# Reading an antibody interface with a CatB-related O-acetyltransferase

The starting design is an antibody Fv modelled against a helix and neighbouring loop of a CatB-related O-acetyltransferase from Nitrospira sp.

Target: MYIEEGLIAGDYVYIGPYSQLSPQVHIGHYSSLSAHVAVVGRDHYCDTPGTPIVFSGRPPSCVTRIGADVLVGHGAILLRGITIGNGAIVGAGAVVTKDVPPYAIVGGVPARVLRYRFNEQEHAIHEAMLAEPTRRGTHPGRPR

Starting design: VH: EVQLQQSGTVLARPGASVKMSCEASGYTYGHVSIHWVKQRPGQGLEWIGAIDLADLKTSYIQKFKGKAKLTAVTSTTSVYMELSSLTNEDSAVYYCTLRELLTANTYWGQGTLVTVSA VL: EIVLTQSPVTLSVTPGDSVSLSCRASRDIGLLLHWFQQTSHESPRLLIKYAKVRISGIPSRFSGSGSGTDFTLSINSVETEDFGMYFCQQSDNKVHTFGGGTKLEIK

In silico complex, binder last:
């Protein structure tokens, strides 16, 4: 597991083994990153003709935002600087290059919205839960 | 930061039409809708209709069907409301609002004053 | 169309009083009710979404409760900036009707 500076994590956050997080990753309450998750990219400018990428300088730092109650599947790759909305699910092996809407289930390369977790009444229930002080639940433990 | 900028005050004659604009910026979700609300002086809020910016489908309250027409230009994030056959009863402030589909967060424009007089 | 009935129409209080504003829906709308405040000639602002979820930045003296057909906005210890109009709105169908409003005024 390799976590660079500026991590901010809420209550009950899990980050799986072999995950690699670039600087300035913010993770909301209850969110889980599975094994081999990477937050990467935006290392160099690459748009100057006549200048090699390695000498093109670096873009300014940016925050990668992962909301509350997000699940990021095994081996998913997140482009640095995106926002993943509350309640979203990122499928295993997905490559996420754009912001993910709240409660969306996304997958693929590049990732796209496959469906949403809830209908509108169910969103209301879940949003109400997320607005309350954090509460302990029964953690299922590691898979065997 | 979500911002809604509405077009300026309109003075109109009875029987004319008016078209007002609402430009939305700063929202991070691709799935929002723009809603329009009427408020006459000293009166409450009256919902007119909405346009979903993902598919451009519209909905209207019965009172405003045929009276209000909502359109959008997807390339510019601009939404328009046209009111037709104006009467003195149409003199009001008209707000646009942005509603996030899945979280129900709602943001308000500054309002457009429409005054209808002979 | 879903009708929302707010009561009382007007509520006169002294700063420091605690109050409750009622909104009743003509049919079961679950939790799909929202509360807005309009204090002066400014645009309304969202206070409470989904019946009971307070918006970030709204003072904790505001709270919402209820589900189905009966909903309440509570203000504990009213402050001078709270006087104005309060509206409920439902979103359980494509036509998002408002209630008639409750005026909170200084006694």
């Amino acid at each position: 597991m390799y976590i660079e500076e500026g991590l901010i994590a809420g209550d009950y956050v899990y980050i799986g083994p072999y995950s690699q997080l670039s600087p300035q990753v913010h993770i909301g309450h209850y969110s889980s990153l599975s094994a081999h998750v990477a937050v990467v990219g935006r290392d160099h400018y690459c748009d100057t003709p006549g200048t090699p990428i390695v000498f093109s300088g670096r873009p300014p730092s940016c925050v990668t935002r992962i909301g509350a109650d997000v699940l990021v599947g095994h081996g998913a790759i997140l482009l640095r600087g995106i926002t993943i909305g509350n309640g979203a699910i990122v499928g295993a092996g997905a490559v996420v290059t754009k912001d993910v809407p709240p409660y969306a289930i996304v997958g693929g390369v590049p990732a796209r919205v496959l469906r949403y977790r809830f209908n509108e009444q169910e969103h209301a229930i879940h949003e109400a839960m997320l607005a309350e002080p954090t509460r302990r639940g029964t953690h299922p433990g590691r898979p065997r | 930061e979500v911002q809604l900028q509405q077009s300026g005050t309109v003075l109109a004659r009875p029987g004319a039409s008016v078209k007002m604009s609402c430009e939305a910026s700063g929202y991070t979700y691709g799935h929002v809708s723009i809603h329009w609300v009427k408020q006459r002086p000293g009166q409450g809020l009256e919902w007119i209709g909405a346009i979903d910016l993902a598919d451009l489908k519209t909905s209207y309250i019965q009172k405003f069907k045929g009276k209000a027409k909502l359109t959008a230009v997807t390339s510019t994030t601009s939404v328009y409301m046209e009111l037709s056959s104006l009467t003195n009863e149409d003199s009001a402030v008209y707000y646009c609002t942005l509603r996030e589909l899945l979280t129900a967060n709602t943001y308000w424009g500054q309002g457009t004053l429409v005054t209808v007089s002979a | 169309e879903i009708v929302l009935t707010q009561s009382p129409v007007t509520l006169s209080v002294t700063p420091g009083d605690s109050v409750s504003l009622s909104c009743r829906a003509s049919r079961d709308i679950g939790l799909l009710l929202h509360w807005f405040q309009q204090t002066s000639h400014e645009s309304p602002r969202l206070l409470i979404k989904y019946a009971k979820v307070r918006i970030s930045g709204i003072p904790s003296r505001f709270s919402g409760s209820g589900s189905g057909t009966d909903f309440t906005l509570s203000i504990n210890s009213v402050e001078t900036e709270d006087f104005g109009m309060y509206f409920c709105q439902q979103s359980d169908n494509k036509v998002h009707t408002f209630g008639g409003g409750t005026k909170l005024e200084i006694k």

However plausible they look, the structures and binding effects here are computed, not measured. Numbering is sequential along each chain, and binder residues are marked heavy or light.

The light chain lies along the helix. Light Asp92 and the backbones of light Ile29 and Leu31 hydrogen-bond to target Gln121, while light Leu32 rests against target Glu120 and Gln121. Farther along, light Tyr50 covers target Ala124 and Glu127, and light Lys49 forms a salt bridge with that glutamate. Heavy Tyr29 and Thr103 meet the loop around target Pro102, and heavy Leu102 sits against target Tyr116 and His123.

Each mutant is built on and compared with the incumbent, the best design so far.

## Heavy L102F

Problem: Is binding preserved in the heavy L102F mutant?

Solution: It is predicted to be preserved and improved, and this mutant becomes the incumbent. Like leucine, phenylalanine touches target Tyr116 and His123, but its ring may fit these aromatic neighbours better. Light Ser91 also gains a hydrogen bond to target Glu120.

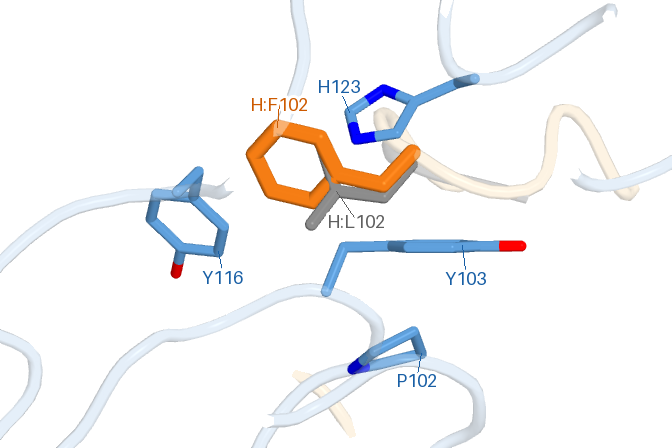
Heavy L102F is shown with the old side chain gray, the new one orange, and target Pro102, Tyr103, Tyr116 and His123 blue. In every panel, a dashed line is a polar contact in that particular model; the text goes by what most predictions agree on, which may be fewer bonds.

## Heavy G30T, F102L and T103S

Problem: Is this combination an upgrade?

Solution: No, it is a predicted downgrade. Heavy Leu102 keeps the same partners but gives up the ring. Heavy Ser103, lacking threonine's methyl group, loses target Pro102. Either change could matter, while heavy position 30 makes no lasting contact before or after.

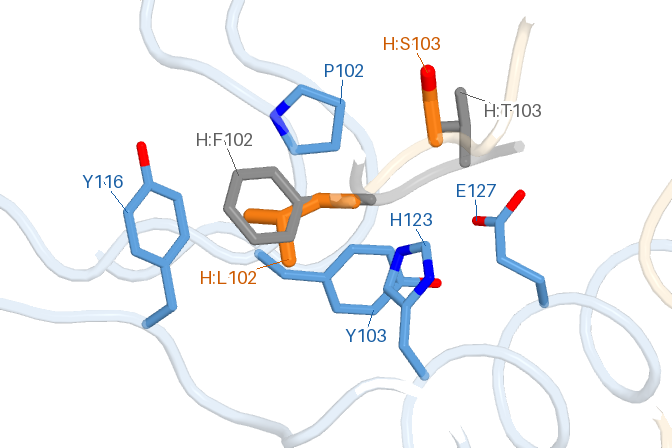
Heavy F102L and T103S appear with target Pro102, Tyr116 and His123.

## Heavy F102T and light S91I

Problem: Is this mutant worth pursuing for binding?

Solution: No, it is expected to bind worse. Heavy Thr102 trades target Tyr116 for Pro102 and Tyr103, and light Ile91 touches target Glu120 without serine's hydrogen bond. The binder shifts and loses both backbone hydrogen bonds to target Gln121. New packing elsewhere apparently fails to compensate.

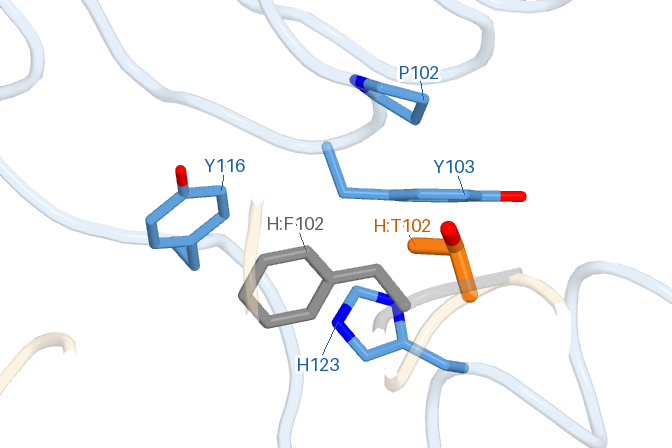
Heavy F102T appears with target Pro102, Tyr103, Tyr116 and His123.

## Heavy Y29F and R99K

Problem: How do these mutations alter recognition of the target?

Solution: Predicted recognition is about as good, so the incumbent stays. Heavy Phe29 keeps its loop contacts and adds target Thr83 and Gly85. Meanwhile, target Glu120 loses its salt bridge with heavy Arg99 and its hydrogen bond with light Ser91. Gains and losses may cancel.

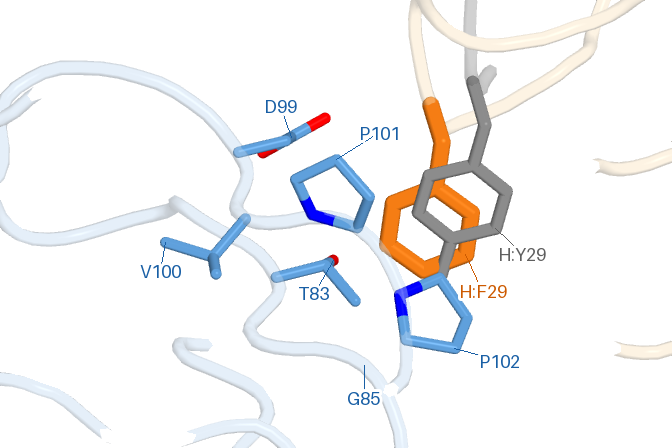
Heavy Y29F appears with target Thr83, Gly85 and Asp99 through Pro102.

## Heavy L101R with light I29N and Y50W

Problem: Would this mutant be a stronger or weaker candidate?

Solution: Weaker, by prediction. Light Trp50 adds contact with target His123 and a hydrogen bond to Glu120, which heavy Arg101 only grazes. Light Asn29 retains the backbone bond. However, light Lys49 loses its salt bridge to target Glu127, which may outweigh the additions.

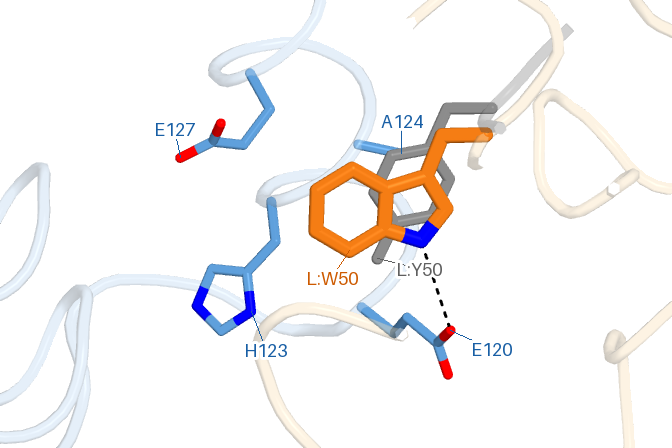
Light Y50W appears with target Glu120, His123, Ala124 and Glu127.

## Heavy Y29F and F102G with light V53Q

Problem: Does binding survive these mutations?

Solution: Predicted binding is greatly reduced, and the binder cannot be placed reliably. Glycine removes the side chain facing target Tyr116 and His123, while polar glutamine replaces the valine against target Ala128. Both are likelier causes than heavy Y29F, which is tolerated in another combination.

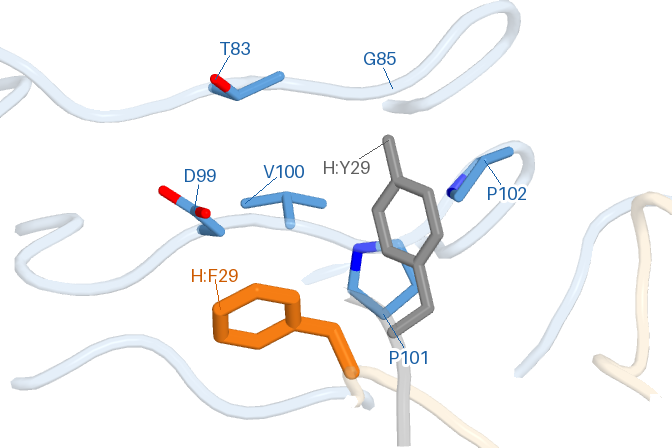
Heavy Y29F appears with target Thr83, Gly85 and Asp99 through Pro102.

## Heavy L101K

Problem: Is heavy L101K an upgrade?

Solution: It is more of a sidegrade in the predictions, and is not kept. The leucine has no stable target contact, and lysine only brushes target Glu120, probably too little for the opposite charges to help.

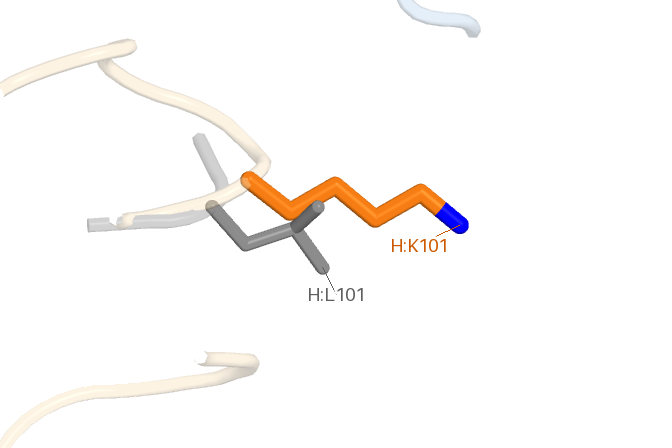
Heavy L101K appears with no target residue close enough to draw.

## Heavy F102T and light L32M

Problem: Is this pair worth pursuing?

Solution: No, modelled binding is far worse, with no dependable placement. Small threonine replaces the ring against target Tyr116 and His123, and flexible methionine replaces the branched leucine against target Glu120 and Gln121. Disturbing both patches may be too much.

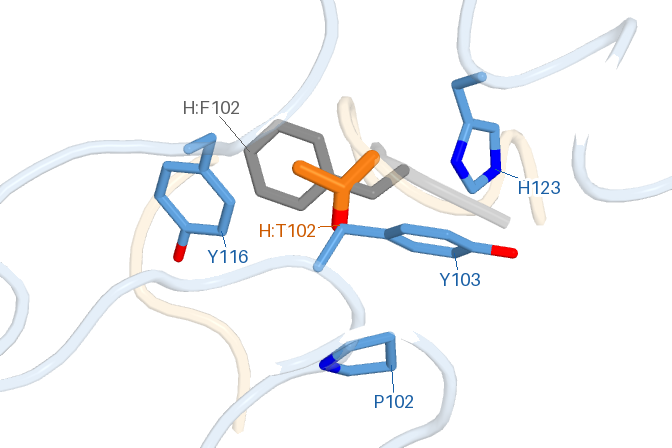
Heavy F102T appears with target Pro102, Tyr103, Tyr116 and His123.

## Light I29V, L32S and Y50T

Problem: How does this trio alter recognition?

Solution: Predicted recognition worsens sharply, leaving the binding geometry uncertain. All three side chains shrink. Light Leu32 and Tyr50 cover the target helix from Glu120 to Glu127 in the incumbent, so lost packing is a plausible cause.

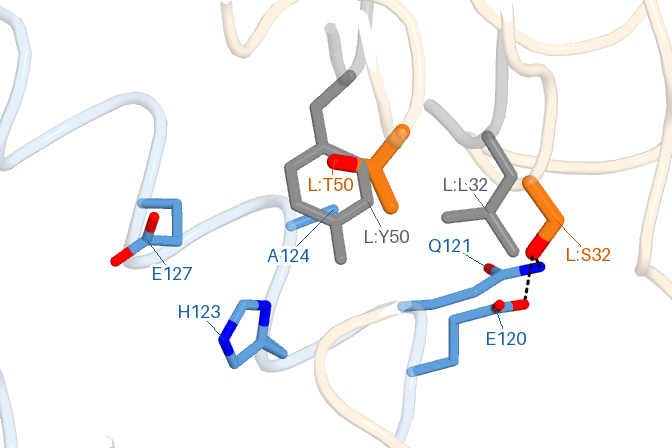
Light L32S and Y50T appear with target Glu120, Gln121, Ala124 and Glu127.

## Heavy H31Q and L101K

Problem: Would this pair make a stronger or weaker candidate?

Solution: Stronger, the prediction suggests, and it becomes the incumbent. Whereas heavy His31 has no lasting contact, glutamine rests on target Pro101 and hydrogen-bonds to Tyr116, a role suited to its flexible arm and amide tip. Heavy Lys101 has no stable partner and changes little alone, so glutamine probably supplies the gain.

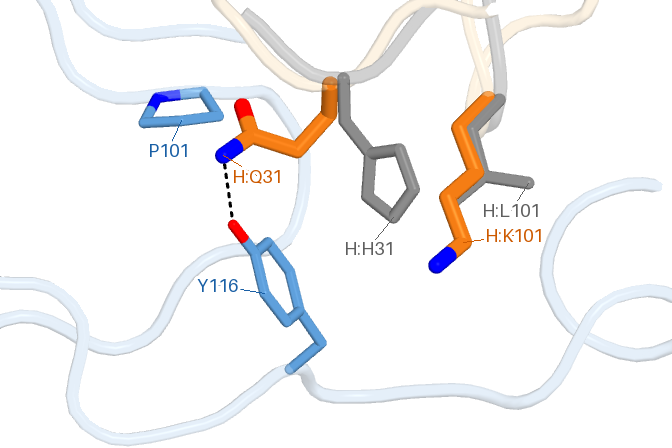
Heavy H31Q and L101K appear with target Pro101 and Tyr116.

## Heavy E100D

Problem: Is binding preserved with heavy E100D?

Solution: No, predicted binding is reduced. Neither acid holds a target contact, yet heavy Gln31 loses its packing against target Pro101. The shorter side chain may act indirectly by altering the binder's loops.

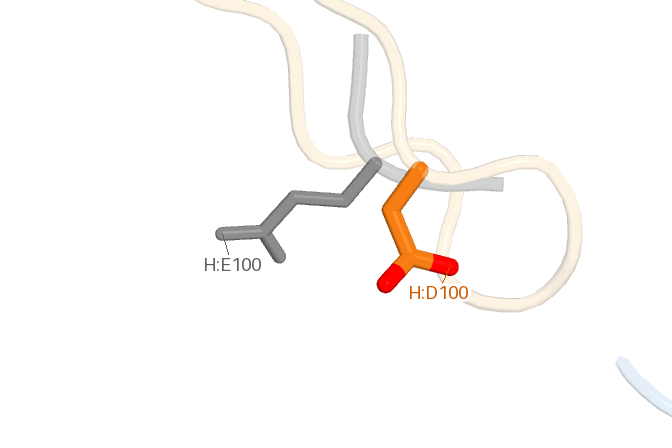
Heavy E100D appears with no target residue close enough to draw.

## Heavy Y29M and F102W

Problem: Are these mutations an upgrade?

Solution: No, they are a computed downgrade. Heavy Trp102 extends to target Asn119 and Glu120. But heavy Met29 only skims target Pro101, where tyrosine spans Asp99 through Pro102, and heavy Gln31 loses target Pro101. Losing a broad ring against the loop may cost more than tryptophan adds.

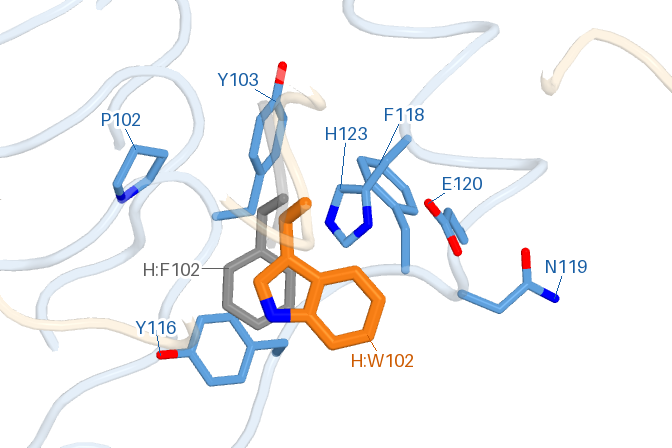
Heavy F102W appears with target Tyr116, Asn119, Glu120 and His123.

## Heavy T28I and F102L with light Y50W

Problem: Is this combination worth pursuing?

Solution: No, it is predicted to bind far worse. Light Trp50 gains a hydrogen bond to target Glu120, and heavy Leu102 a backbone bond to target His123. Yet heavy positions 28, 29, 31 and 103 lose target Asp99, Val100, Pro101 and Pro102, respectively. Extra helix contacts apparently cannot replace this hold on the loop.

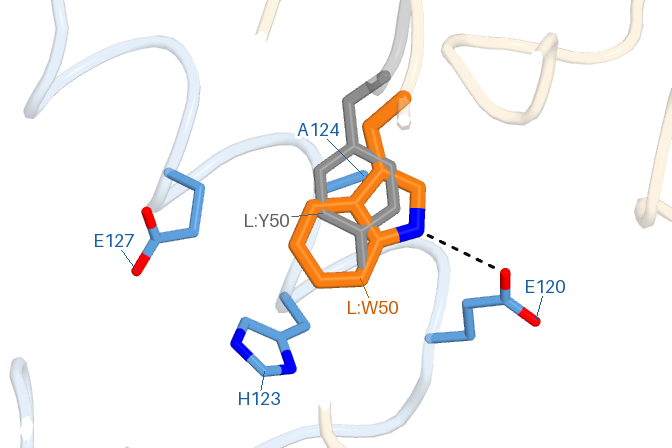
Light Y50W appears with target Glu120, His123, Ala124 and Glu127.

## Heavy G30D, A54E and F102L

Problem: How do these mutations alter recognition?

Solution: Predicted recognition improves, and all three enter the incumbent. Heavy Leu102 keeps target Tyr116 and His123, adding contact with Pro102 and a backbone hydrogen bond to His123. Neither new acid has a steady target partner. Because heavy F102L also occurs in poorer mutants, its value seems to depend on context, and the contacts do not fully explain the gain.

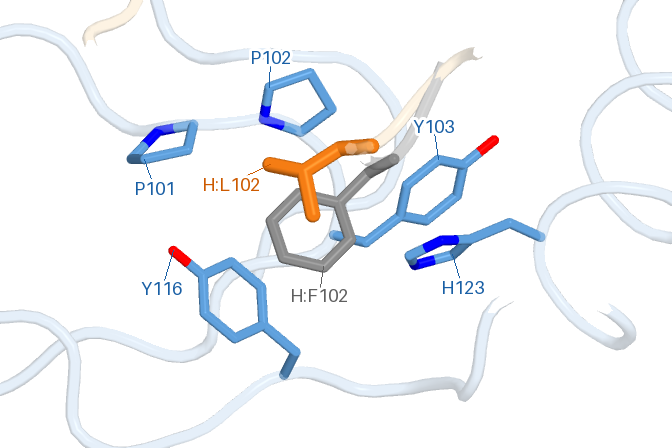
Heavy F102L appears with target Pro102, Tyr116 and His123.

## Light L32F

Problem: Would light L32F make a stronger or weaker candidate?

Solution: Much weaker, by prediction, and no trustworthy arrangement emerges. Leucine fits against target Glu120 and Gln121, where a larger, rigid ring may crowd the helix and its hydrogen-bonding partners.

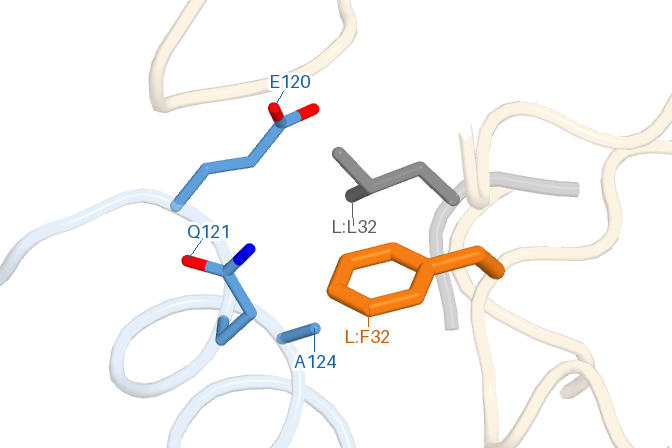
Light L32F appears with target Glu120, Gln121 and Ala124.

## Light K49Q

Problem: Is binding preserved with light K49Q?

Solution: No, it is predicted to fall steeply. Neutral glutamine loses the salt bridge to target Glu127. Heavy Tyr29 and Leu102 also lose loop contacts, although light Ser91 gains a hydrogen bond to target Glu120. This framework lysine may help position the whole binder.

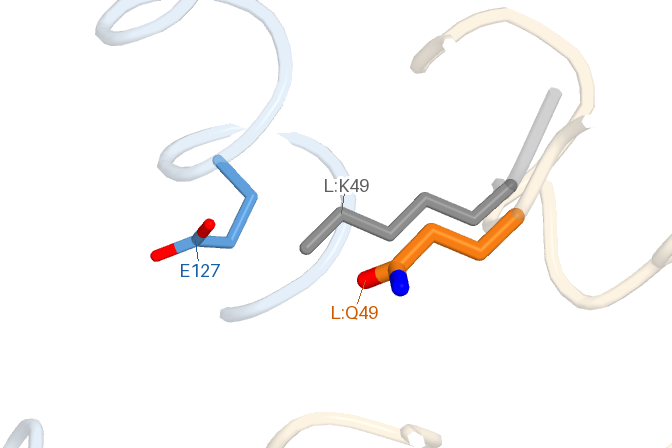
Light K49Q appears with target Glu127.

## What this target wants

The best design comes from the heavy G30D, A54E and F102L mutant. It differs from the start by heavy G30D, H31Q, A54E and L101K, and is predicted to bind far better, with a confidently modelled interface.

Final design: VH: EVQLQQSGTVLARPGASVKMSCEASGYTYDQVSIHWVKQRPGQGLEWIGAIDLEDLKTSYIQKFKGKAKLTAVTSTTSVYMELSSLTNEDSAVYYCTLREKLTANTYWGQGTLVTVSA VL: EIVLTQSPVTLSVTPGDSVSLSCRASRDIGLLLHWFQQTSHESPRLLIKYAKVRISGIPSRFSGSGSGTDFTLSINSVETEDFGMYFCQQSDNKVHTFGGGTKLEIK

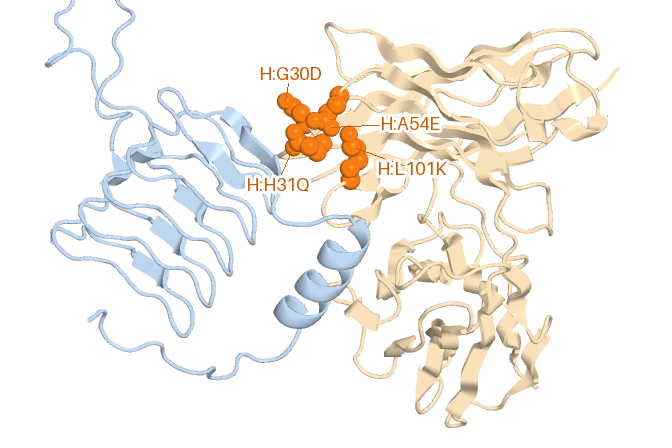
The final complex shows the target in pale blue and the binder in pale orange, with side chains that differ from the start as orange spheres.

Along the helix, the predictions favor a positive charge at light 49 facing target Glu127, leucine at light 32 and tyrosine at light 50. The best design also keeps three light-chain hydrogen-bonding partners around target Gln121.

At the loop, they favor an aromatic ring at heavy 29, glutamine at heavy 31, and retaining heavy Thr28 and Thr103. Heavy 102 suits leucine or phenylalanine against target Tyr116 and His123, depending on the surrounding sequence.

The predictions argue most directly against neutralising light Lys49, enlarging light Leu32 to phenylalanine or shortening heavy Glu100. Combined mutations also caution against small residues at heavy 102 and against gaining helix contacts at the loop's expense.